# Antibody substitutions at the PurS interface

The target is phosphoribosylformylglycinamidine synthase subunit PurS from Actinomycetota.

Target sequence: MKATIYITRRPDIADPQGAAVLRGVHDLGFAQVDSIRIDKVITIELGATDLDGARADVEAMCEKLLANPVMEDYRIVLHEDDGDA

Starting antibody Fv, numbered sequentially along each chain: VH: EVQLLESGGGVVQPGGSLRLSCAASGFTLSNSTMNWVRQAPGRGLEWVSAIRGISGRTYYADSVKGRFTISRDNSKNTLYLQMNSLRAEDTAVYYCAKESVLEVPEDYYAAIDYWGQGTLVTVSS VL: DIVMTQSPLSLPVTPGEPASISCRSSQSNPYPGLPDQLDWYLQKPGQSPQLLIYLVSNRLSGVPDRFSGSGSGTDFTLKISRVEAEDVGVYYCMQLSSSRYTFGQGTRLEIK

Co-folded model of the target and the binder:
Amino acid sequence: MKATIYITRRPDIADPQGAAVLRGVHDLGFAQVDSIRIDKVITIELGATDLDGARADVEAMCEKLLANPVMEDYRIVLHEDDGDA
Amino acid sequence: EVQLLESGGGVVQPGGSLRLSCAASGFTLSNSTMNWVRQAPGRGLEWVSAIRGISGRTYYADSVKGRFTISRDNSKNTLYLQMNSLRAEDTAVYYCAKESVLEVPEDYYAAIDYWGQGTLVTVSS
Amino acid sequence: DIVMTQSPLSLPVTPGEPASISCRSSQSNPYPGLPDQLDWYLQKPGQSPQLLIYLVSNRLSGVPDRFSGSGSGTDFTLKISRVEAEDVGVYYCMQLSSSRYTFGQGTRLEIK
């Protein structure tokens, strides 16, 4: 089983990395770019047989470690191992 | 079979306190995010609070933050809502609700799909 | 905070005719390529809410195929192709953002 975790900063939280990249993009001559945001994607492989249990474990990893609960939101997607191309 | 059974509703004066219970069966409470949602008489649904499964992290609507506390007792498989400093606008039917993992093509996501029958809280002088 | 705005708030329908309910969110989905976290609930008279459609367009098992959901970004629609008497109740959209759930105001569907 695989889990993909999408982590984004909350809209009201400053993104200094995105701001620095935006300045760099403007310096390169792309003045039409209005905003840049840097997010994270984490891929996890785990040996789980129960979907509810797997979701709960991955959620706990997000709450305890993988996402900053003050500054970030996350979204979990679970994938079946069999049947994937 | 998933079942959620709320209790502890009643009539209380403004400034009073009340604790709601939600007895869960058919699943392990600590494996699911649990929610409280309320509905004032003749009004729409309003989310109140959530508690995450394993982590136990809690979340609150601004309207109840600092006055309400969500908790659970895993040994009793029971969810609680402690309501303090009650106000007339807290008058509502209170539902507990369970999130589950639901299928979309090739993926799985969480959504609230099980609700209790609700318990009525009336705050009046 | 997200504001969810439903229209119409009252929807009288003749049995057998279609119905359409709008839901507008004040914020767009921040996860390009993932389904919007937009769910639809029905509360029949005297009952608890029940999930109908999750992630915009996925019907929960046992929900009749006359119900369909669509939309993206900030605009979402629930359609009933032929309204039946059992469809009477209040329909709510709901969105999850920043660990908070927000419901729309509800649309009361009635048989006229």

Every structure and binding outcome here comes from prediction, and none has been measured.

1. In the starting design, heavy-chain Arg57 forms a salt bridge with the target's Glu63, hydrogen-bonds to its backbone and rests against Pro69. Light-chain Gln37 lies against the target's Arg75. Does heavy-chain Arg57Asn + light-chain Gln37Arg leave predicted binding intact? No, it impairs it, and the starting design remains the working design. The mutant has no reliable docked position. Asparagine lacks the charge for the salt bridge, and the new arginine may repel Arg75, so either substitution could be responsible.

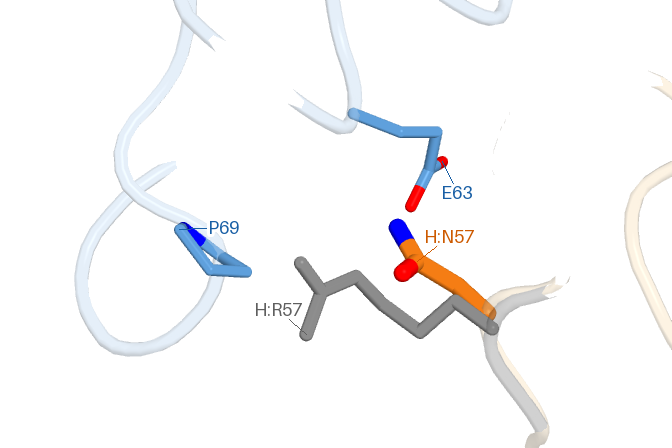
Heavy-chain Arg57Asn overlaid on the earlier pose near target Glu63 and Pro69, with the old side chain gray, the new one orange and target residues blue. The close-ups each come from a single predicted structure, whose polar contacts are dashed; some don't hold up in repeat predictions, and the text doesn't count them.

2. Light-chain Ser97, in CDR-L3, has no consistent contact with the target. Suppose Ser97Arg were present. Would the antibody be predicted to become a poorer binder? No, a better one, and this mutant becomes the working design. Arg97 makes no consistent contact either, so the contacts do not explain the gain.

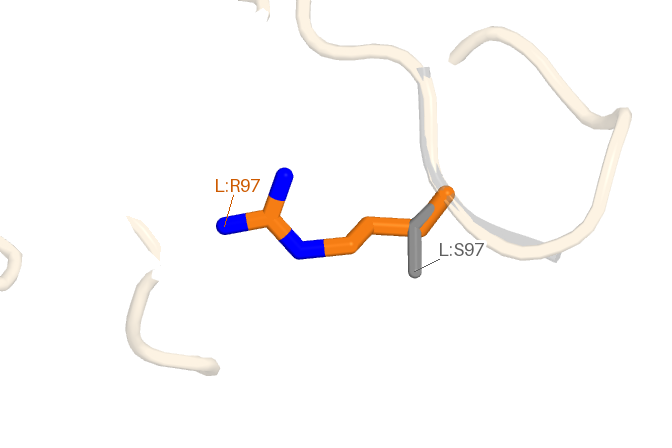
Light-chain Ser97Arg, with no target residue near enough to draw.

3. Heavy-chain Ser55, in CDR-H2, sits against Glu63 on the target's helix. Does Ser55Asp give better predicted affinity than the working design has? No, much poorer affinity, and serine stays. The mutant cannot be placed on the target with confidence. The likely reason is that aspartate brings a negative charge up against a glutamate, on a helix that also carries Asp57 and Glu59.

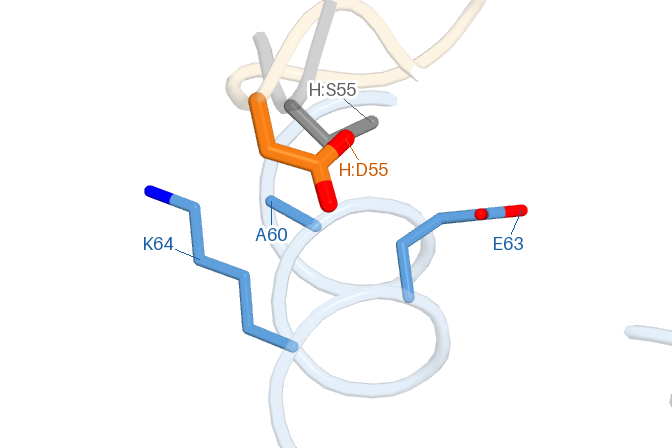
Heavy-chain Ser55Asp overlaid on the earlier pose, with target Ala60, Glu63 and Lys64.

4. Heavy-chain Asp107 touches the target's Val77 and hydrogen-bonds to His79, while light-chain Tyr31 lies on the target's Tyr6, Thr8 and Arg75. Is predicted binding lower or higher after heavy-chain Asp107Ser + light-chain Tyr31Phe? Higher, and both substitutions join the working design. Ser107 only grazes the target's Val77, Leu78 and His79, but Phe31 keeps the tyrosine's partners and adds Ile7, Asp73 and Tyr74. Without its hydroxyl, the ring may settle more fully onto these strands, although neither substitution can be credited separately.

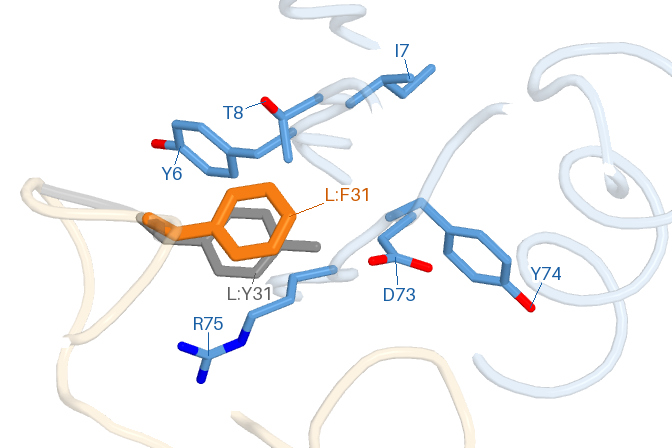
Light-chain Tyr31Phe with target Tyr6, Ile7, Thr8, Asp73, Tyr74 and Arg75.

5. Heavy-chain Asn31, in CDR-H1, just brushes the target's Asp52 and Ala56. Does Asn31Arg leave predicted binding intact? Yes, essentially untouched, and the substitution is not carried forward. Arg31 gains a salt bridge with the target's Asp57. A charge pair at the rim of an interface may yield little, because water already solvates both partners well.

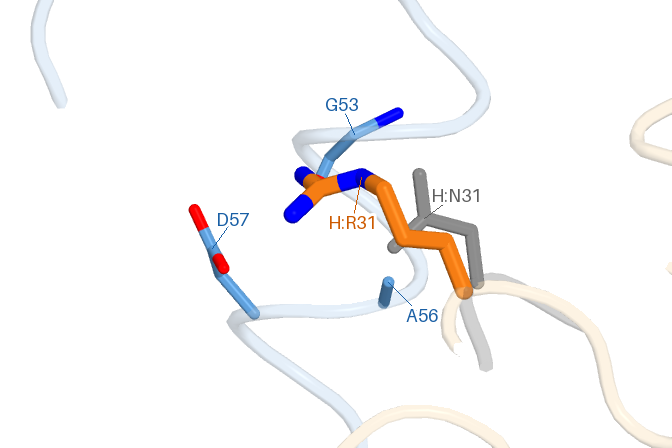
Heavy-chain Asn31Arg with target Gly53, Ala56 and Asp57.

6. Heavy-chain Ile54 covers Ala56, Asp57 and Ala60 on the target's helix, and the backbone of light-chain Pro30 hydrogen-bonds to the target's Arg37. Suppose heavy-chain Ile54Pro + light-chain Pro30Leu were present. Would the antibody be expected to bind more poorly? Yes, far more poorly, so both are dropped. Pro54 keeps the two alanines but loses Asp57, while Leu30 retains the backbone bond and adds contact with the target's Pro11 and Asp73. Proline may cover the helix less well or strain CDR-H2, but removing a proline could also unsettle CDR-L1.

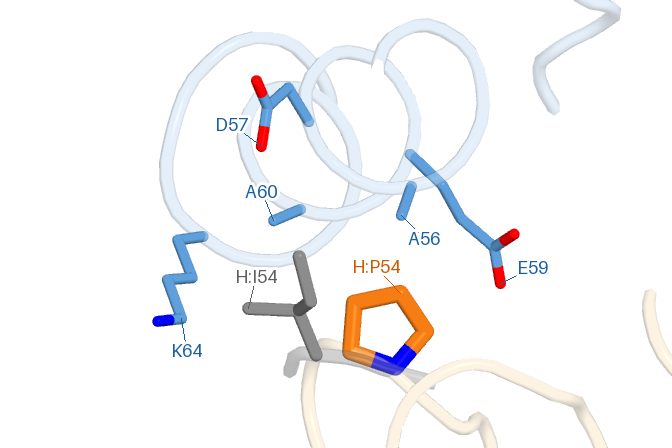
Heavy-chain Ile54Pro with target Ala56, Asp57, Glu59, Ala60 and Lys64.

7. Light-chain Pro30 has its backbone bond to the target's Arg37, and neighboring Phe31 spans target residues Tyr6 to Thr8 and Asp73 to Arg75. Does light-chain Pro30Glu + Phe31Trp improve on the working design's predicted affinity? No, it is about equal, and neither is kept. Trp31 touches the same residues as phenylalanine. Glu30 preserves the backbone bond and meets the target's Asp73, putting like charges close together. The site seems to accommodate a larger aromatic ring, though a gain from one substitution could be masking a cost from the other.

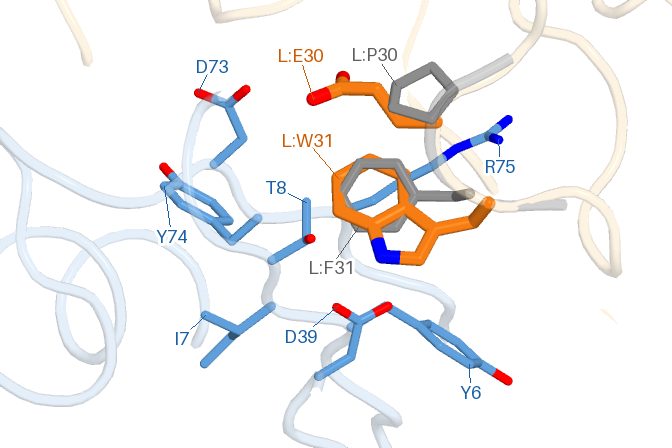
Light-chain Pro30Glu + Phe31Trp with target Tyr6, Ile7, Thr8, Asp39, Asp73, Tyr74 and Arg75.

8. Light-chain Leu34 nestles against the target's Tyr6, Arg75 and Val77, while light-chain Leu55, in CDR-L2, scarcely reaches Arg75. Is modelled binding lower or higher after Leu34Arg + Leu55Ile? Much lower, and the working design stands. No dependable complex emerges. Leu34Arg is the more plausible cause, since it puts a positive charge on a largely nonpolar patch beside Arg75, but it is not tested alone.

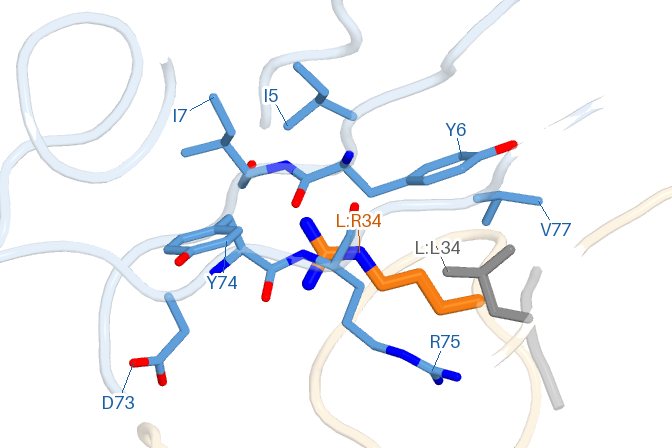
Light-chain Leu34Arg overlaid on the earlier pose, with target Ile5, Tyr6, Ile7, Asp73, Tyr74, Arg75 and Val77.

9. Heavy-chain Tyr109, in CDR-H3, rests on the target's Val77, and light-chain Phe31 lies across the strands bearing the target's Tyr6 and Arg75. Does predicted binding survive heavy-chain Tyr109Lys + light-chain Phe31Val intact? No, it is severely impaired, and both rings stay. The mutant's position on the target is uncertain. Valine probably cannot cover the area a ring does, and lysine is a poor match for nonpolar Val77. Their separate costs are unknown.

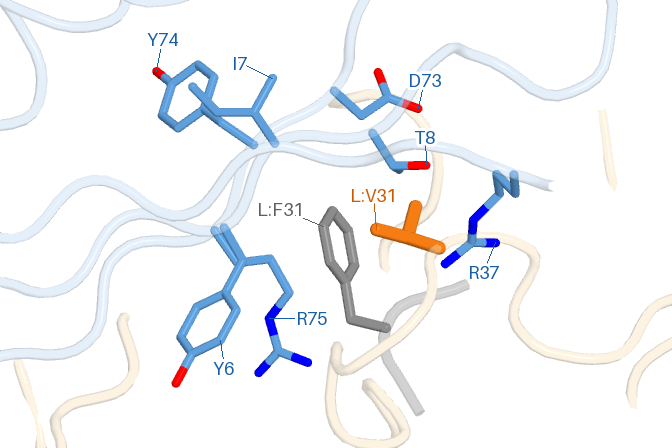
Light-chain Phe31Val overlaid on the earlier pose, with target Tyr6, Ile7, Thr8, Arg37, Asp73, Tyr74 and Arg75.

10. Light-chain Leu34 contacts the target's Tyr6, Arg75 and Val77, and the backbone of light-chain Pro35 hydrogen-bonds to Arg75. Suppose Leu34Val + Pro35Phe were present. Would this make a poorer binder in the prediction? Yes, a far poorer one, and it is set aside. The prediction settles on no trustworthy arrangement. Valine may be too short to fill leucine's place, and exchanging proline for a bulky ring may shift the backbone that holds Arg75.

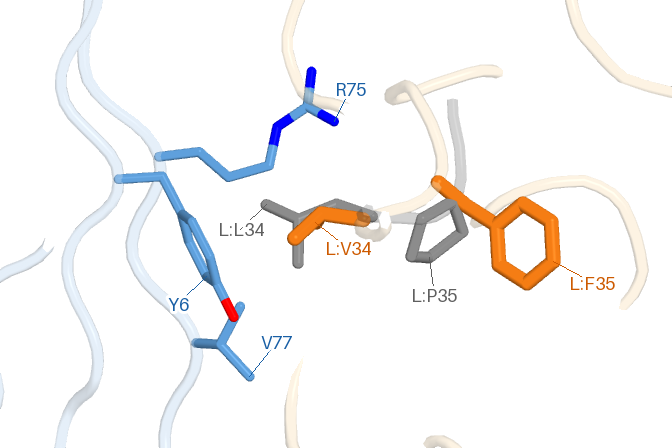
Light-chain Leu34Val + Pro35Phe with target Tyr6, Arg75 and Val77.

11. Heavy-chain Val101, in CDR-H3, leans on the target's Leu51 and Arg55. Does Val101Leu give better computed affinity than the working design has? No, about equal affinity, so valine remains. Leu101 keeps both partners and reaches the target's Leu78, but heavy-chain Tyr108 loses its packing against that same residue. The longer side chain appears to trade one hydrophobic contact for another.

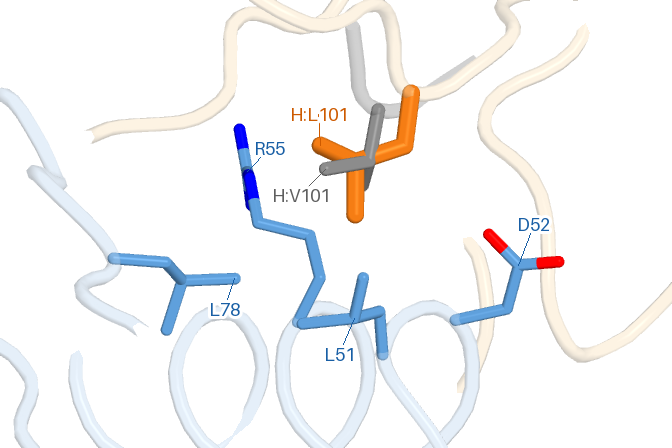
Heavy-chain Val101Leu with target Leu51, Asp52, Arg55 and Leu78.

12. In CDR-H3, heavy-chain Pro105 has no lasting target contact, and Ala110 only skims the target's Arg55. Is predicted binding lower or higher after Pro105Gly + Ala110Ser? Higher, and this mutant becomes the working design. Gly105 still makes no lasting contact and Ser110 still skims Arg55, but heavy-chain Ser107 now hydrogen-bonds to the target's His79. The effect is probably indirect, with the altered loop presenting Ser107 better. Glycine's flexibility could allow this, though the serine may contribute too.

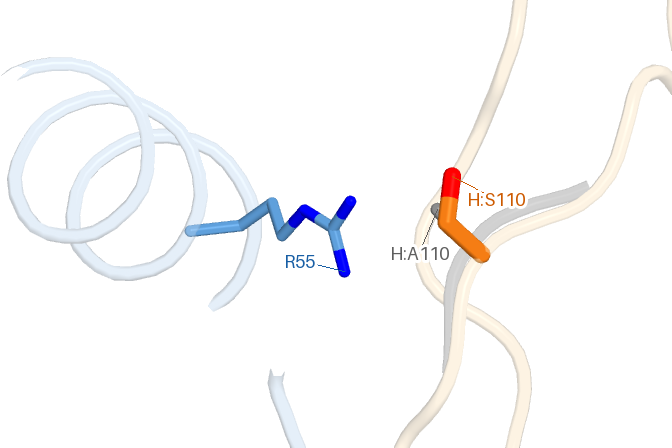
Heavy-chain Ala110Ser with target Arg55.

13. Light-chain Gln37, in CDR-L1, lies against the target's Arg75. Does Gln37Leu, on its own, leave predicted binding intact? No, it greatly impairs it, and glutamine is retained. The mutant docks without confidence. Leucine is similar in size but lacks the polar amide, which suggests that Arg75 favors a neutral, polar neighbor here. That reading also fits the loss in mutant 1, which included Gln37Arg.

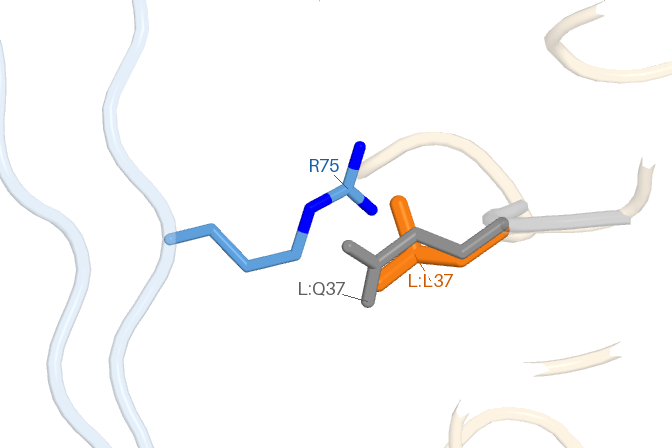
Light-chain Gln37Leu overlaid on the earlier pose, with target Arg75.

14. Heavy-chain Arg52 lies along the target's Glu59 and Glu63 and forms a salt bridge with the latter, while light-chain Ser99 has no regular target contact. Suppose heavy-chain Arg52Lys + light-chain Ser99Gln were present. Would the antibody be predicted to bind more poorly? No, about as well as before, and the working design is unchanged. Lys52 touches both glutamates but loses the salt bridge. Gln99 hydrogen-bonds to the target's Asp73 and touches Tyr74. Elsewhere, heavy-chain Tyr59 gains packing against Glu63, light-chain Gln37 hydrogen-bonds to Arg75, and light-chain Ser98 switches to a backbone bond with Asp73. These gains may offset the lost bridge.

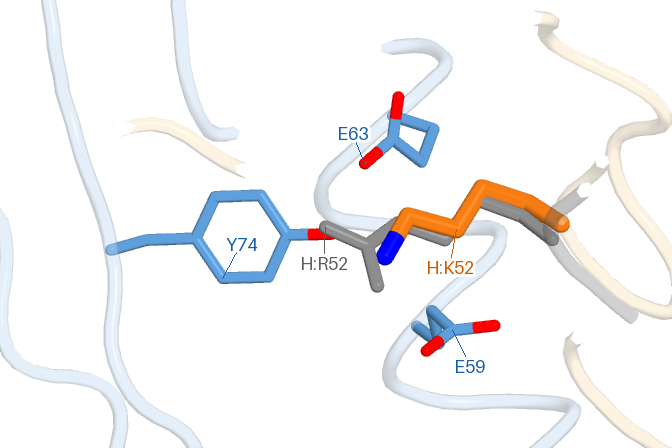
Heavy-chain Arg52Lys with target Glu59, Glu63 and Tyr74.

15. The backbone of heavy-chain Gly53 hydrogen-bonds to the target's Glu59, and heavy-chain Glu106 lightly touches the target's Leu78 and His79. Does Gly53Pro + Glu106Ser raise predicted affinity above the working design's? No, it is about equal, and neither is adopted. Proline has no backbone NH to donate, and it rests on the target's Ala56 and Glu59 instead. Ser106 remains marginal. Heavy-chain Ser55 gains contact with the target's Lys64, while heavy-chain Arg52 loses its packing on Glu59. The new packing may roughly repay what is lost.

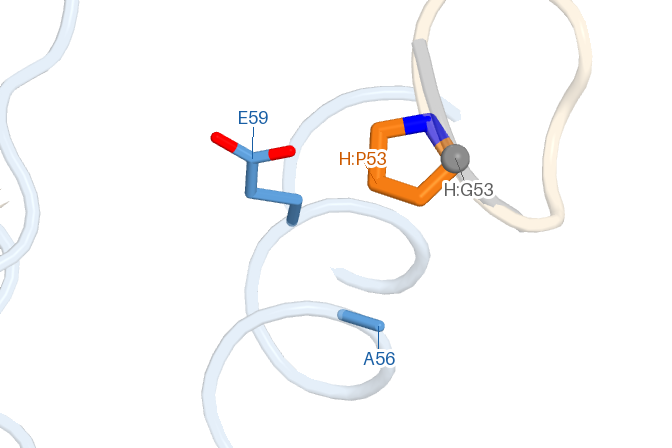
Heavy-chain Gly53Pro with target Ala56 and Glu59.

16. Heavy-chain Glu103 makes no persistent target contact, and light-chain Gln37 adjoins the target's Arg75. Is predicted binding lower or higher after heavy-chain Glu103Arg + light-chain Gln37Leu? Much lower, and both are discarded. Arg103 finds no persistent partner, while Leu37 still touches Arg75. Since Gln37Leu alone causes a large loss in mutant 13, it is the likely cause here. Contact with Arg75 seems insufficient without suitable polarity.

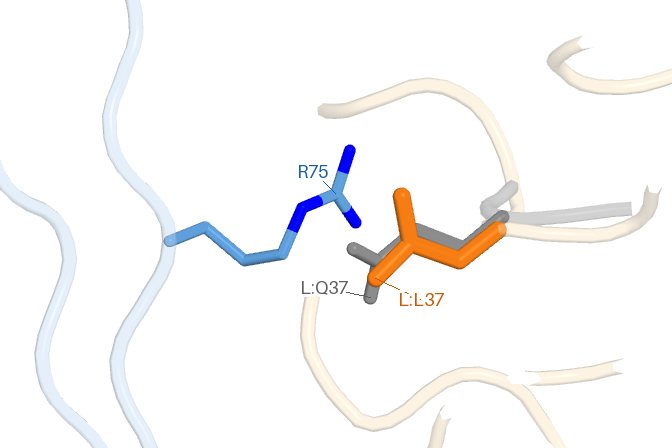
Light-chain Gln37Leu with target Arg75.

The best design overall is mutant 12, which carries heavy-chain Pro105Gly + Asp107Ser + Ala110Ser and light-chain Tyr31Phe + Ser97Arg. It is predicted to bind far better than the starting design, with moderate confidence in the modelled interface.

Final sequence: VH: EVQLLESGGGVVQPGGSLRLSCAASGFTLSNSTMNWVRQAPGRGLEWVSAIRGISGRTYYADSVKGRFTISRDNSKNTLYLQMNSLRAEDTAVYYCAKESVLEVGESYYSAIDYWGQGTLVTVSS VL: DIVMTQSPLSLPVTPGEPASISCRSSQSNPFPGLPDQLDWYLQKPGQSPQLLIYLVSNRLSGVPDRFSGSGSGTDFTLKISRVEAEDVGVYYCMQLRSSRYTFGQGTRLEIK

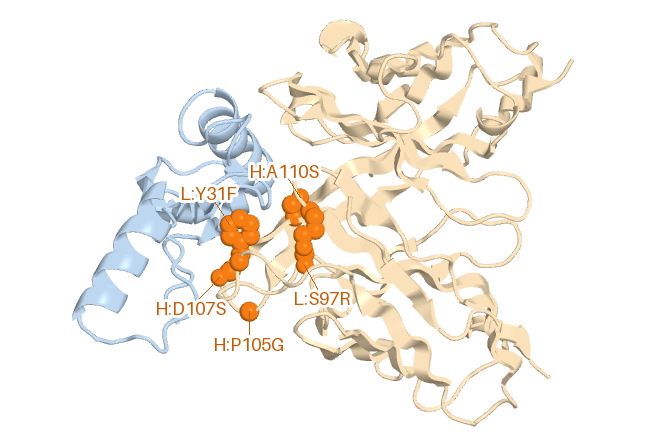
The final complex, with the target pale blue, the antibody pale orange and the side chains that differ from the start as orange spheres.

On the target's acidic helix, the predictions favor positive or neutral partners. Heavy-chain Arg52 and Arg57 pair with Glu63, with small, uncharged Ser55 and hydrogen-bonding Tyr59 alongside. Heavy-chain Thr33 and the Gly53 backbone bond to Glu59, while nonpolar Ile54 covers the target's Ala56 and Ala60.

On the target's strands, they favor an aromatic ring at light-chain 31 and leucine at light-chain 34. Arg75 is met by the light-chain Pro35 backbone and neutral, polar Gln37, and Asp73 by light-chain Ser98. Heavy-chain Val101, Tyr108 and Tyr109 cover the nonpolar surface around the target's Leu51 and Val77, with Tyr108 bonding backbone to backbone with Leu78 and Ser107 bonding to His79. Substitutions with little or no direct contact can also help, as at light-chain 97 and the heavy-chain 105 and 110 pair, whereas an added contact need not.

The predictions most clearly disfavor aspartate at heavy-chain 55 and leucine at light-chain 37. With less certainty, because the evidence comes from paired substitutions, they also disfavor replacing heavy-chain Ile54 or Arg57, removing the rings at heavy-chain 109 and light-chain 31, disturbing light-chain Leu34 and Pro35, and placing positive charge beside the target's Arg75.